The surface covered by this binder belongs to a C-type cytochrome from Zoogloea. It is a patch of helix and loop where basic side chains lie near a nonpolar stretch, an aspartate and a phenylalanine. The binder, an 84-residue miniprotein, meets it mainly with its second helix and a loop.

Target sequence: MAARLLTCAFALFATTSPLHAVEVADPNVKVDTSGLATLSGNPASNPYRGNARAADIGRTAFNQACARCHGIDAVNKGQVGPDLTKMDRACRRITDPAVQRLCVEDNDDFFLKSVQQGKVRVGVVHMPAWQDVLSPAAIWTLRTFLETRRGQ

Starting binder: SEMEEFKEFAKLLRKRILKEYGQEKEYKFLNFLKKNYGLDSDDDLYDDDVEVDEEEFEKLLEKFKDVKEEFEKEFEEYKRRKNQ

Predicted structure:
């Protein structure tokens, strides 16, 4: 009697194993950017802005690497990470195009550094550093995807 | 709480910066808050309809003067480098 109950409990435990095998437990996301322009030098801003293919690549990469903390498709449902759909809201309010471009480029730099280096925030979950997993090209596909989110 | 007061300080100072200096200094202030204090997802910071109680604002400016001074230092450094 007890051995059969343990077997049933073991079977239930086995059916929950997808949580331990979920893609967020493996940060080694592989992002194939070969169909995009090869980056030259060290771009200070998003070279893929407005590129639909880059946004599609970025959506897949985001949901594999970022969604655990930031929400699937960056939809905030109270996850521990901030709502990334709002990152350019201040820039969208700027009426002078030259100033707006500076604002967007500042956000580009902040995004790249945050993803590469990670963040420590007071009283908030630490964002891990991604520089050893994601190439600059991959990171710019993430940025390009996020630029397609609500508030454009 | 201290966090609520800080958010109110940030909201009121943003509005004052926009009015007195314009959108370039405003966005640099918002980026400073995001970078140094994690305030990048709070819709309340962009509330232009907030009524300014000058007495309350002066109290918040004094309480958080080190934060304001830190931002002003960063902004002056930014302007200096931009002119190079």
């Amino acid at each position: 009697m007890a051995a059969r109950l343990l077997t049933c409990a073991f079977a239930l435990f086995a059916t929950t194993s997808p949580l331990h095998a979920v893609e967020v437990a493996d940060p080694n996301v592989k992002v194939d950017t070969s169909g995009l322009a090869t980056l030259s030098g060290n771009p200070a801003s998003n070279p893929y802005r407005g590129n639909a293919r880059a946004a599609d690549i970025g959506r897949t990469a985001f949901n594999q690497a970022c969604a655990r903390c930031h929400g699937i498709d960056a939809v905030n449902k109270g996850q521990v990470g901030p709502d990334l759909t709002k990152m350019d809201r201040a820039c969208r309010r700027i009426t002078d195009p030259a100033v707006q471009r500076l604002c967007v480029e500042d956000n580009d730099d902040f995004f790249l550094k945050s993803v590469q280096q990670g963040k420590v925030r007071v009283g908030v979950v630490h964002m891990p550093a991604w520089q050893d997993v994601l190439s600059p090209a991959a990171i710019w596909t993430l940025r390009t995807f996020l630029e397609t989110r609500r508030g454009q | 709480s201290e966090m609520e007061e800080f958010k109110e300080f940030a909201k009121l100072l943003r509005k004052r910066i926009l009015k007195e200096y314009g959108q370039e200094k405003e966005y640099k202030f918002l980026n400073f808050l995001k970078k140094n204090y994690g305030l990048d997802s709070d819709d309340d910071l962009y509330d232009d309809d907030v009524e300014v109680d000058e007495e309350e604002f002066e109290k918040l400016l004094e309480k958080f003067k080190d934060v304001k001074e830190e931002f002003e230092k960063e902004f002056e450094e930014y302007k200096r480098r931009k002119n190079q």

All structures and binding outcomes here come from models, and none has been measured. Each candidate is made from, and compared with, the best design so far, called the template. Swaps are always in the binder.

## Candidate 1: Q23L and D42Y

Q23, in helix 2, rests on target I94 and hydrogen-bonds to T95 and the backbone of R93 and T95. Loop residue D42 has no steady partner. Predicted affinity decreases sharply, and the model cannot place the binder with confidence. Leucine cannot make glutamine's hydrogen bonds, though either swap could be responsible.

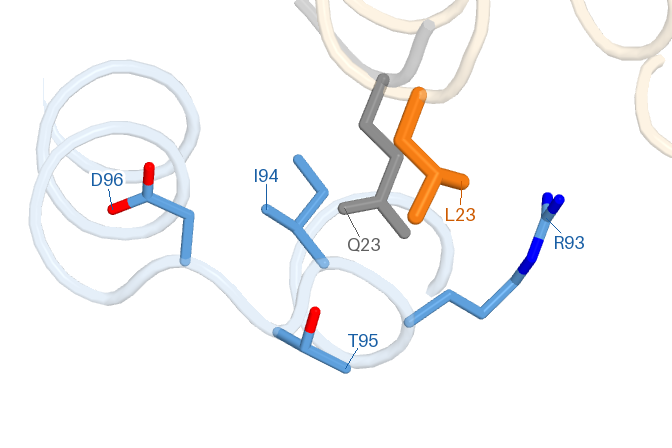
Q23L near target R93, I94, T95 and D96, with the old side chain gray, the new one orange and the target blue. In every panel, a dashed line is a polar contact in that particular model; the text follows the consensus of the predictions, so the two can differ.

## Candidate 2: Q23H and Y46E

Q23 is exchanged again, along with loop residue Y46, which lies against target A90 and R93. Predicted binding is greatly reduced. H23 keeps only the I94 contact, E46 just grazes target R89, and binder D48 loses its salt bridge to R93. Lost hydrogen bonds and lost aromatic packing may both contribute.

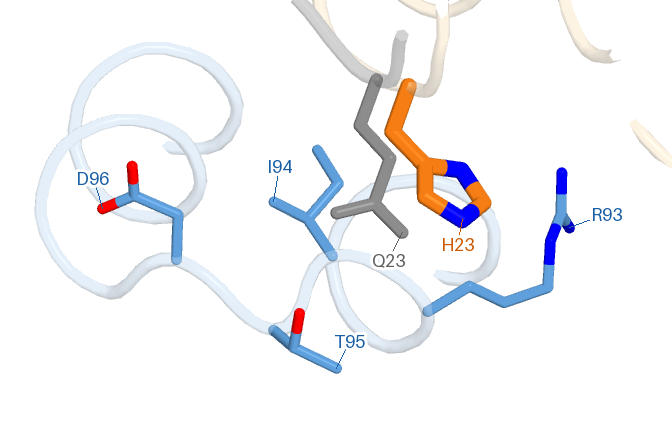
Q23H beside target R93 through D96.

## Candidate 3: Y27A and K28D

In helix 2, Y27 spans target I94, V99, L102, C103 and D106, while K28 forms a salt bridge with D106. The candidate underperforms badly in silico, and no reliable pose emerges. Alanine probably leaves the nonpolar stretch uncovered, while aspartate would put like charges together.

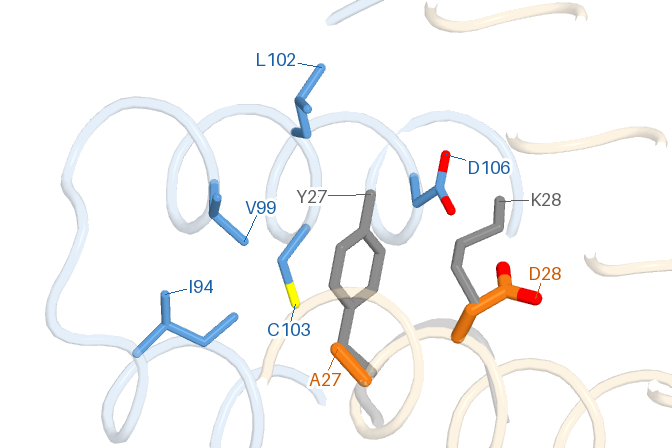
Y27A and K28D laid onto the earlier pose, with target I94, V99, L102, C103 and D106.

## Candidate 4: Y46Q and K82Y

Y46 sits against target A90 and R93, and K82, in helix 3, only brushes L102. The pair is predicted to weaken binding. Y82 settles on L102, but Q46 hardly reaches R93, and salt bridges from binder D43 to R89 and binder D48 to R93 disappear. The ring at 46 may help seat the loop.

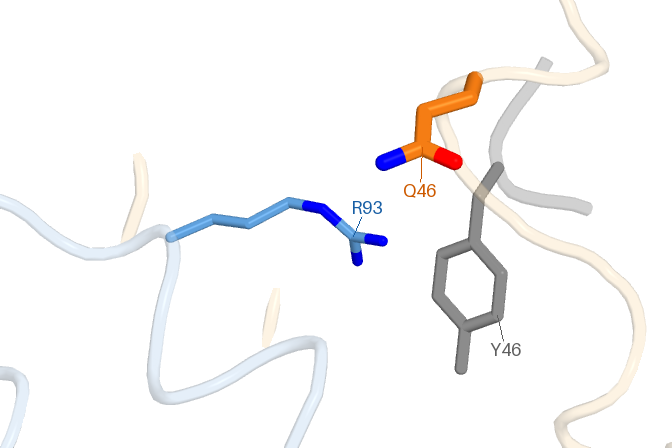
Y46Q near target R93, with the old binder laid onto the new pose.

## Candidate 5: K28E and K35R

These helix 2 swaps replace K28, paired with target D106, and K35, which lies on F110. Predicted affinity decreases steeply, leaving the pose uncertain. Arginine preserves the charge at 35, so suspicion falls on the second acid tried opposite D106, although it is not tested alone.

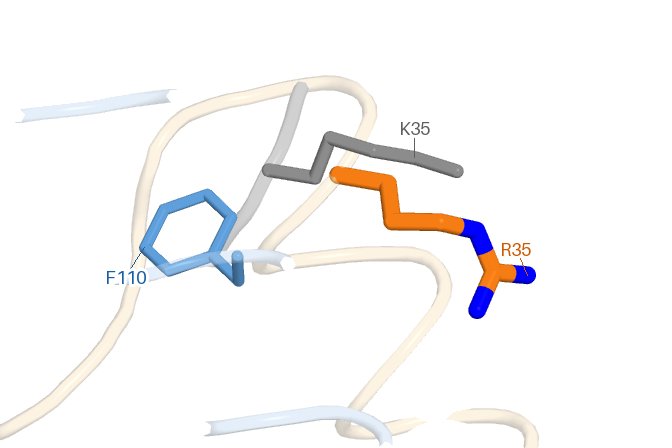
K35R beside target F110.

## Candidate 6: R14H and E24V

R14, in helix 1, lies close to the like charge of target R93, and E24, in helix 2, leans on V99. In silico, the candidate underperforms by a wide margin. H14 has no steady contact, V24 still meets V99, and the bridge from binder D48 to R93 goes. These contacts do not explain so large a loss.

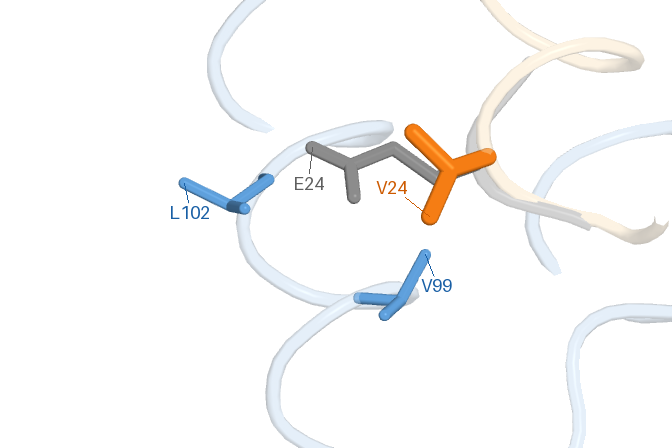
E24V with target V99 and L102.

## Candidate 7: Q23Y

This single swap replaces the amide that touches target I94 and hydrogen-bonds around T95. Predicted binding is reduced. Y23 lies against R93 and I94 but makes none of those bonds, which suggests that added packing cannot substitute for them.

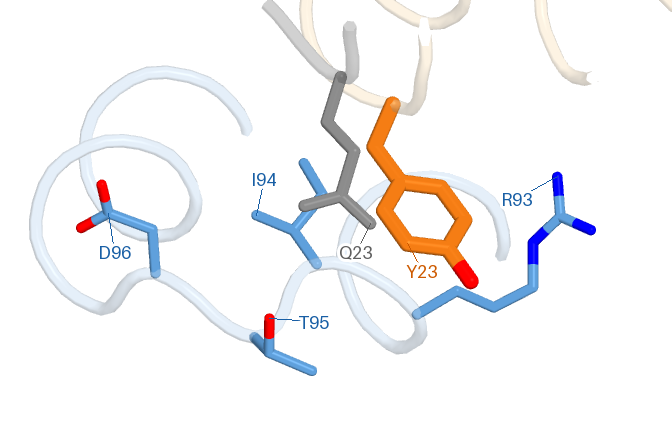
Q23Y alongside target R93 through D96.

## Candidate 8: D43P and Y78F

Loop residue D43 forms salt bridges with target K86 and R89, while Y78, in helix 3, skims L102. Together the swaps are predicted to weaken binding greatly. P43 only grazes R89, and F78 has no steady contact. Proline removes a complementary charge and restricts the backbone, making it the likelier cause.

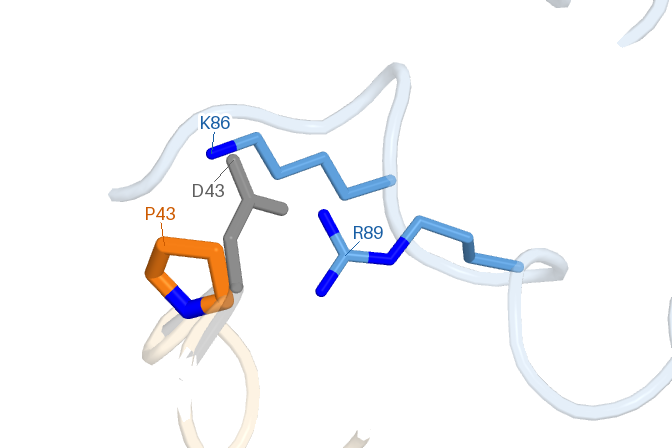
D43P with target K86 and R89.

## Candidate 9: S41V

Loop residue S41 makes only glancing contact with target P82, D83 and K86. Predicted affinity increases, and this candidate becomes the template. V41 itself hardly touches target A90, but its neighbor D42 now lies against K86 and R89 and hydrogen-bonds to the R89 backbone. Binder Q23 and D48 give up their bonds to R93. The branched valine may act indirectly, favoring a loop shape that brings D42 into play.

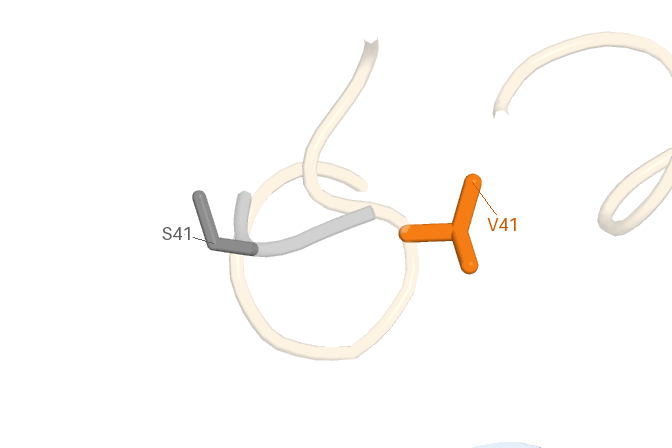
S41V with the old binder laid onto the new pose, and no target residue close enough to draw.

## Candidate 10: E24I and D42Y

E24 rests on target V99, while D42 now runs along K86 through R89 and hydrogen-bonds to the backbone of R89 and A90. Predicted binding is much reduced. The pose shifts, I24 stays on V99, and Y42 meets only M87. Bonds form elsewhere, including one from binder Y27 to D106, but binder D43 loses both salt bridges and K35 leaves F110. A bulky ring probably fits poorly where the small acid sat.

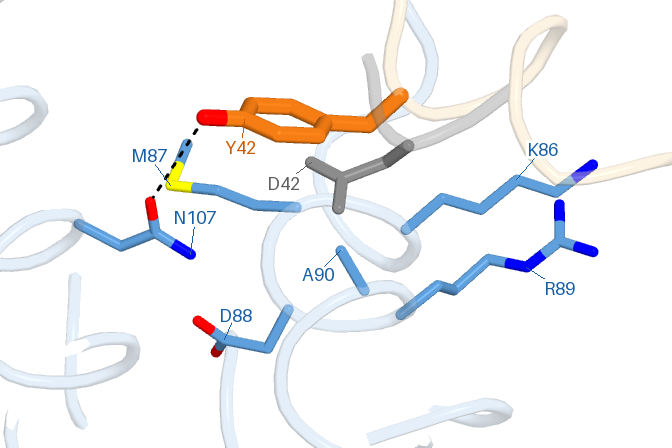
D42Y with target K86 through A90 and N107.

## Candidate 11: K35N and K82Y

K35 lies on target F110, and K82 is at the fringe of L102. The candidate underperforms in silico. N35 still touches F110, Y82 finds no steady partner, and binder N31 gains a hydrogen bond to D106 while E24 leaves V99. Losing two positive charges might matter, but the contacts offer no clear cause.

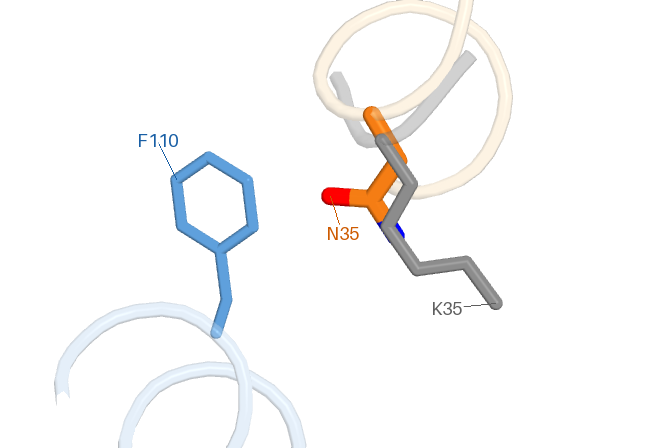
K35N beside target F110.

## Candidate 12: N31H and K35R

N31, in helix 2, scarcely reaches target D106 and N107, and K35 rests on F110. The swaps are predicted to strengthen binding, and both enter the template. H31 lies against C103 and D106 and hydrogen-bonds to D106 and N107. R35 keeps F110 and adds a salt bridge and a backbone hydrogen bond with D106, although binder K34 loses its bond to N107. Better reach toward the acidic site plausibly explains the gain, with neither swap isolated.

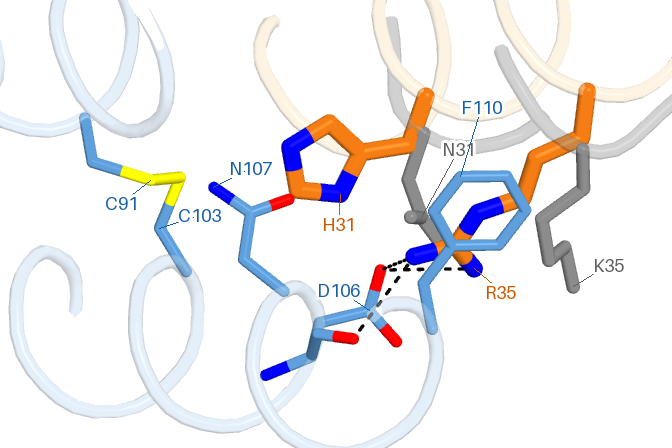
N31H and K35R with target C91, C103, D106, N107 and F110.

## Candidate 13: Q23G and R35G

Q23 touches target I94 and hydrogen-bonds to T95 and the backbone of T95 and D96, while R35 engages D106 and F110. Predicted affinity decreases drastically, with no dependable pose. Glycine removes both side chains and may also destabilize helix 2.

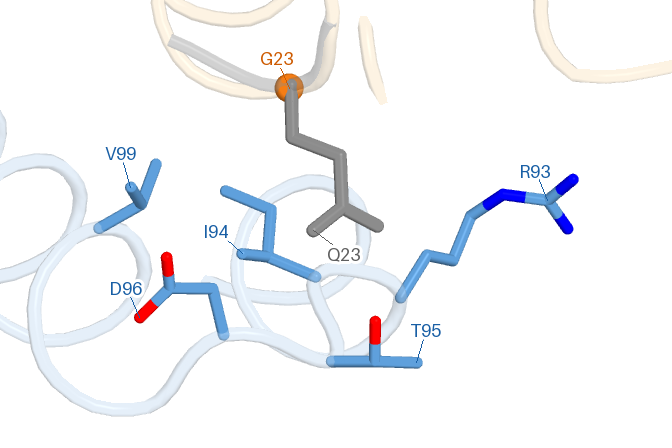
Q23G laid onto the earlier pose, with target R93 through D96 and V99.

## Candidate 14: Q23E and K34R

Q23 holds the target loop from I94 to D96, and K34, further along helix 2, lies on F110. Predicted binding is improved, and both swaps are carried forward. E23 retains glutamine's hydrogen bonds and adds packing on T95. R34 keeps F110 and bonds to N107, while binder R35 lets go of D106 and F110. Glutamate has glutamine's length and may accept backbone hydrogen bonds more strongly, but the credit cannot be divided between the swaps.

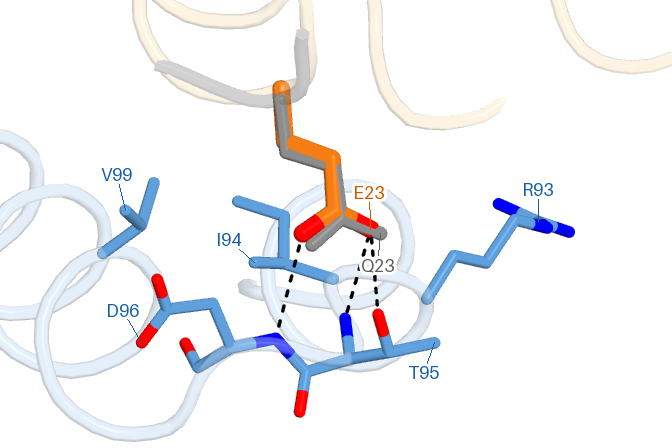
Q23E with target R93 through D96 and V99.

## Candidate 15: H31E and R34A

H31 engages target C103, D106 and N107, and R34 meets N107 and F110. This combination is predicted to weaken binding. E31 brings a like charge near D106, and A34 has no steady contact. In the shifted pose, binder R35 takes over N107 and F110 and D40 pairs with K86, but E24 and D42 lose contacts. Repulsion and the truncated side chain probably outweigh that compensation.

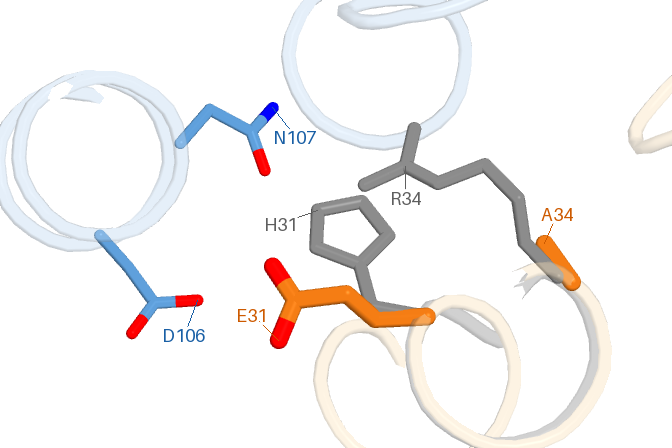
H31E and R34A near target D106 and N107, with the old binder laid onto the new pose.

## Candidate 16: E23D and E24M

E23 hydrogen-bonds to target T95 and D96, and E24 rests on V99. Predicted affinity decreases. D23 keeps only the I94 contact, while M24 merely brushes V99 and L102. Aspartate has the same charge as glutamate but seems too short to make its bonds.

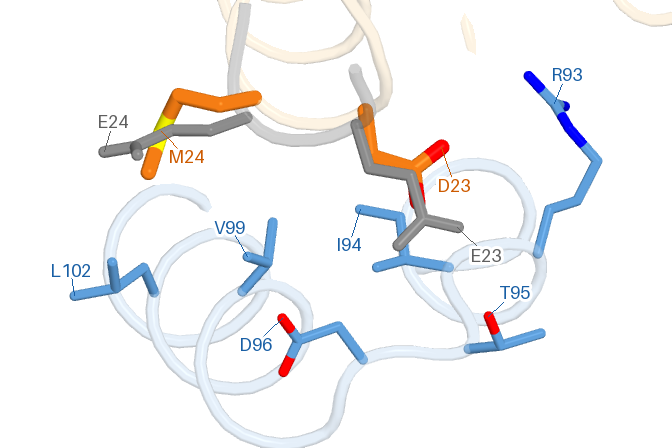
E23D and E24M with target R93 through D96, V99 and L102.

## What the target wants

The best design is candidate 14, which carries Q23E, N31H, K34R, K35R and S41V. It far outperforms the start in silico, and its interface is modelled with confidence.

Final binder: SEMEEFKEFAKLLRKRILKEYGEEKEYKFLHFLRRNYGLDVDDDLYDDDVEVDEEEFEKLLEKFKDVKEEFEKEFEEYKRRKNQ

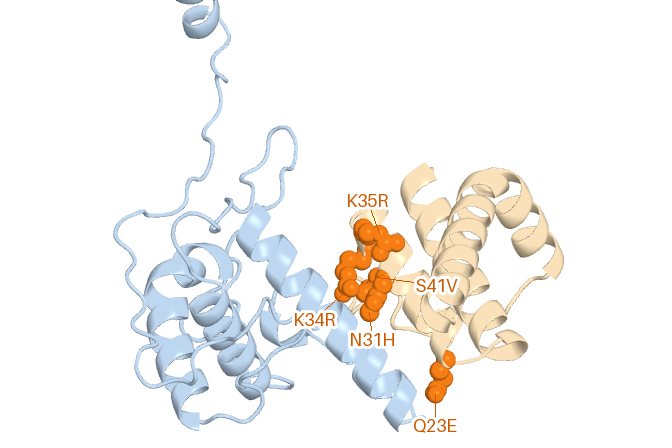
The final complex, with the target pale blue, the binder pale orange and side chains that differ from the start as orange spheres.

Along binder helix 2, the predictions favor glutamate or glutamine at 23, long enough to hydrogen-bond with target T95 and D96, and tyrosine at 27 covering I94, V99, L102 and C103. Around target D106, N107 and F110, they favor cations and hydrogen-bond donors: K28, H31 and R34. R35 is retained, though without a steady final contact.

In the binder loop, they favor aspartates at 42 and 43 facing target K86 through A90, valine at 41 as a likely shaping residue, and tyrosine at 46 against R93.

The predictions disfavor acids at 28 or 31 near target D106, short, aromatic or nonpolar residues at 23, nonpolar replacements for E24, tyrosine at 42 and proline at 43. Most of these preferences rest on paired swaps, and only S41V and Q23Y are tested alone.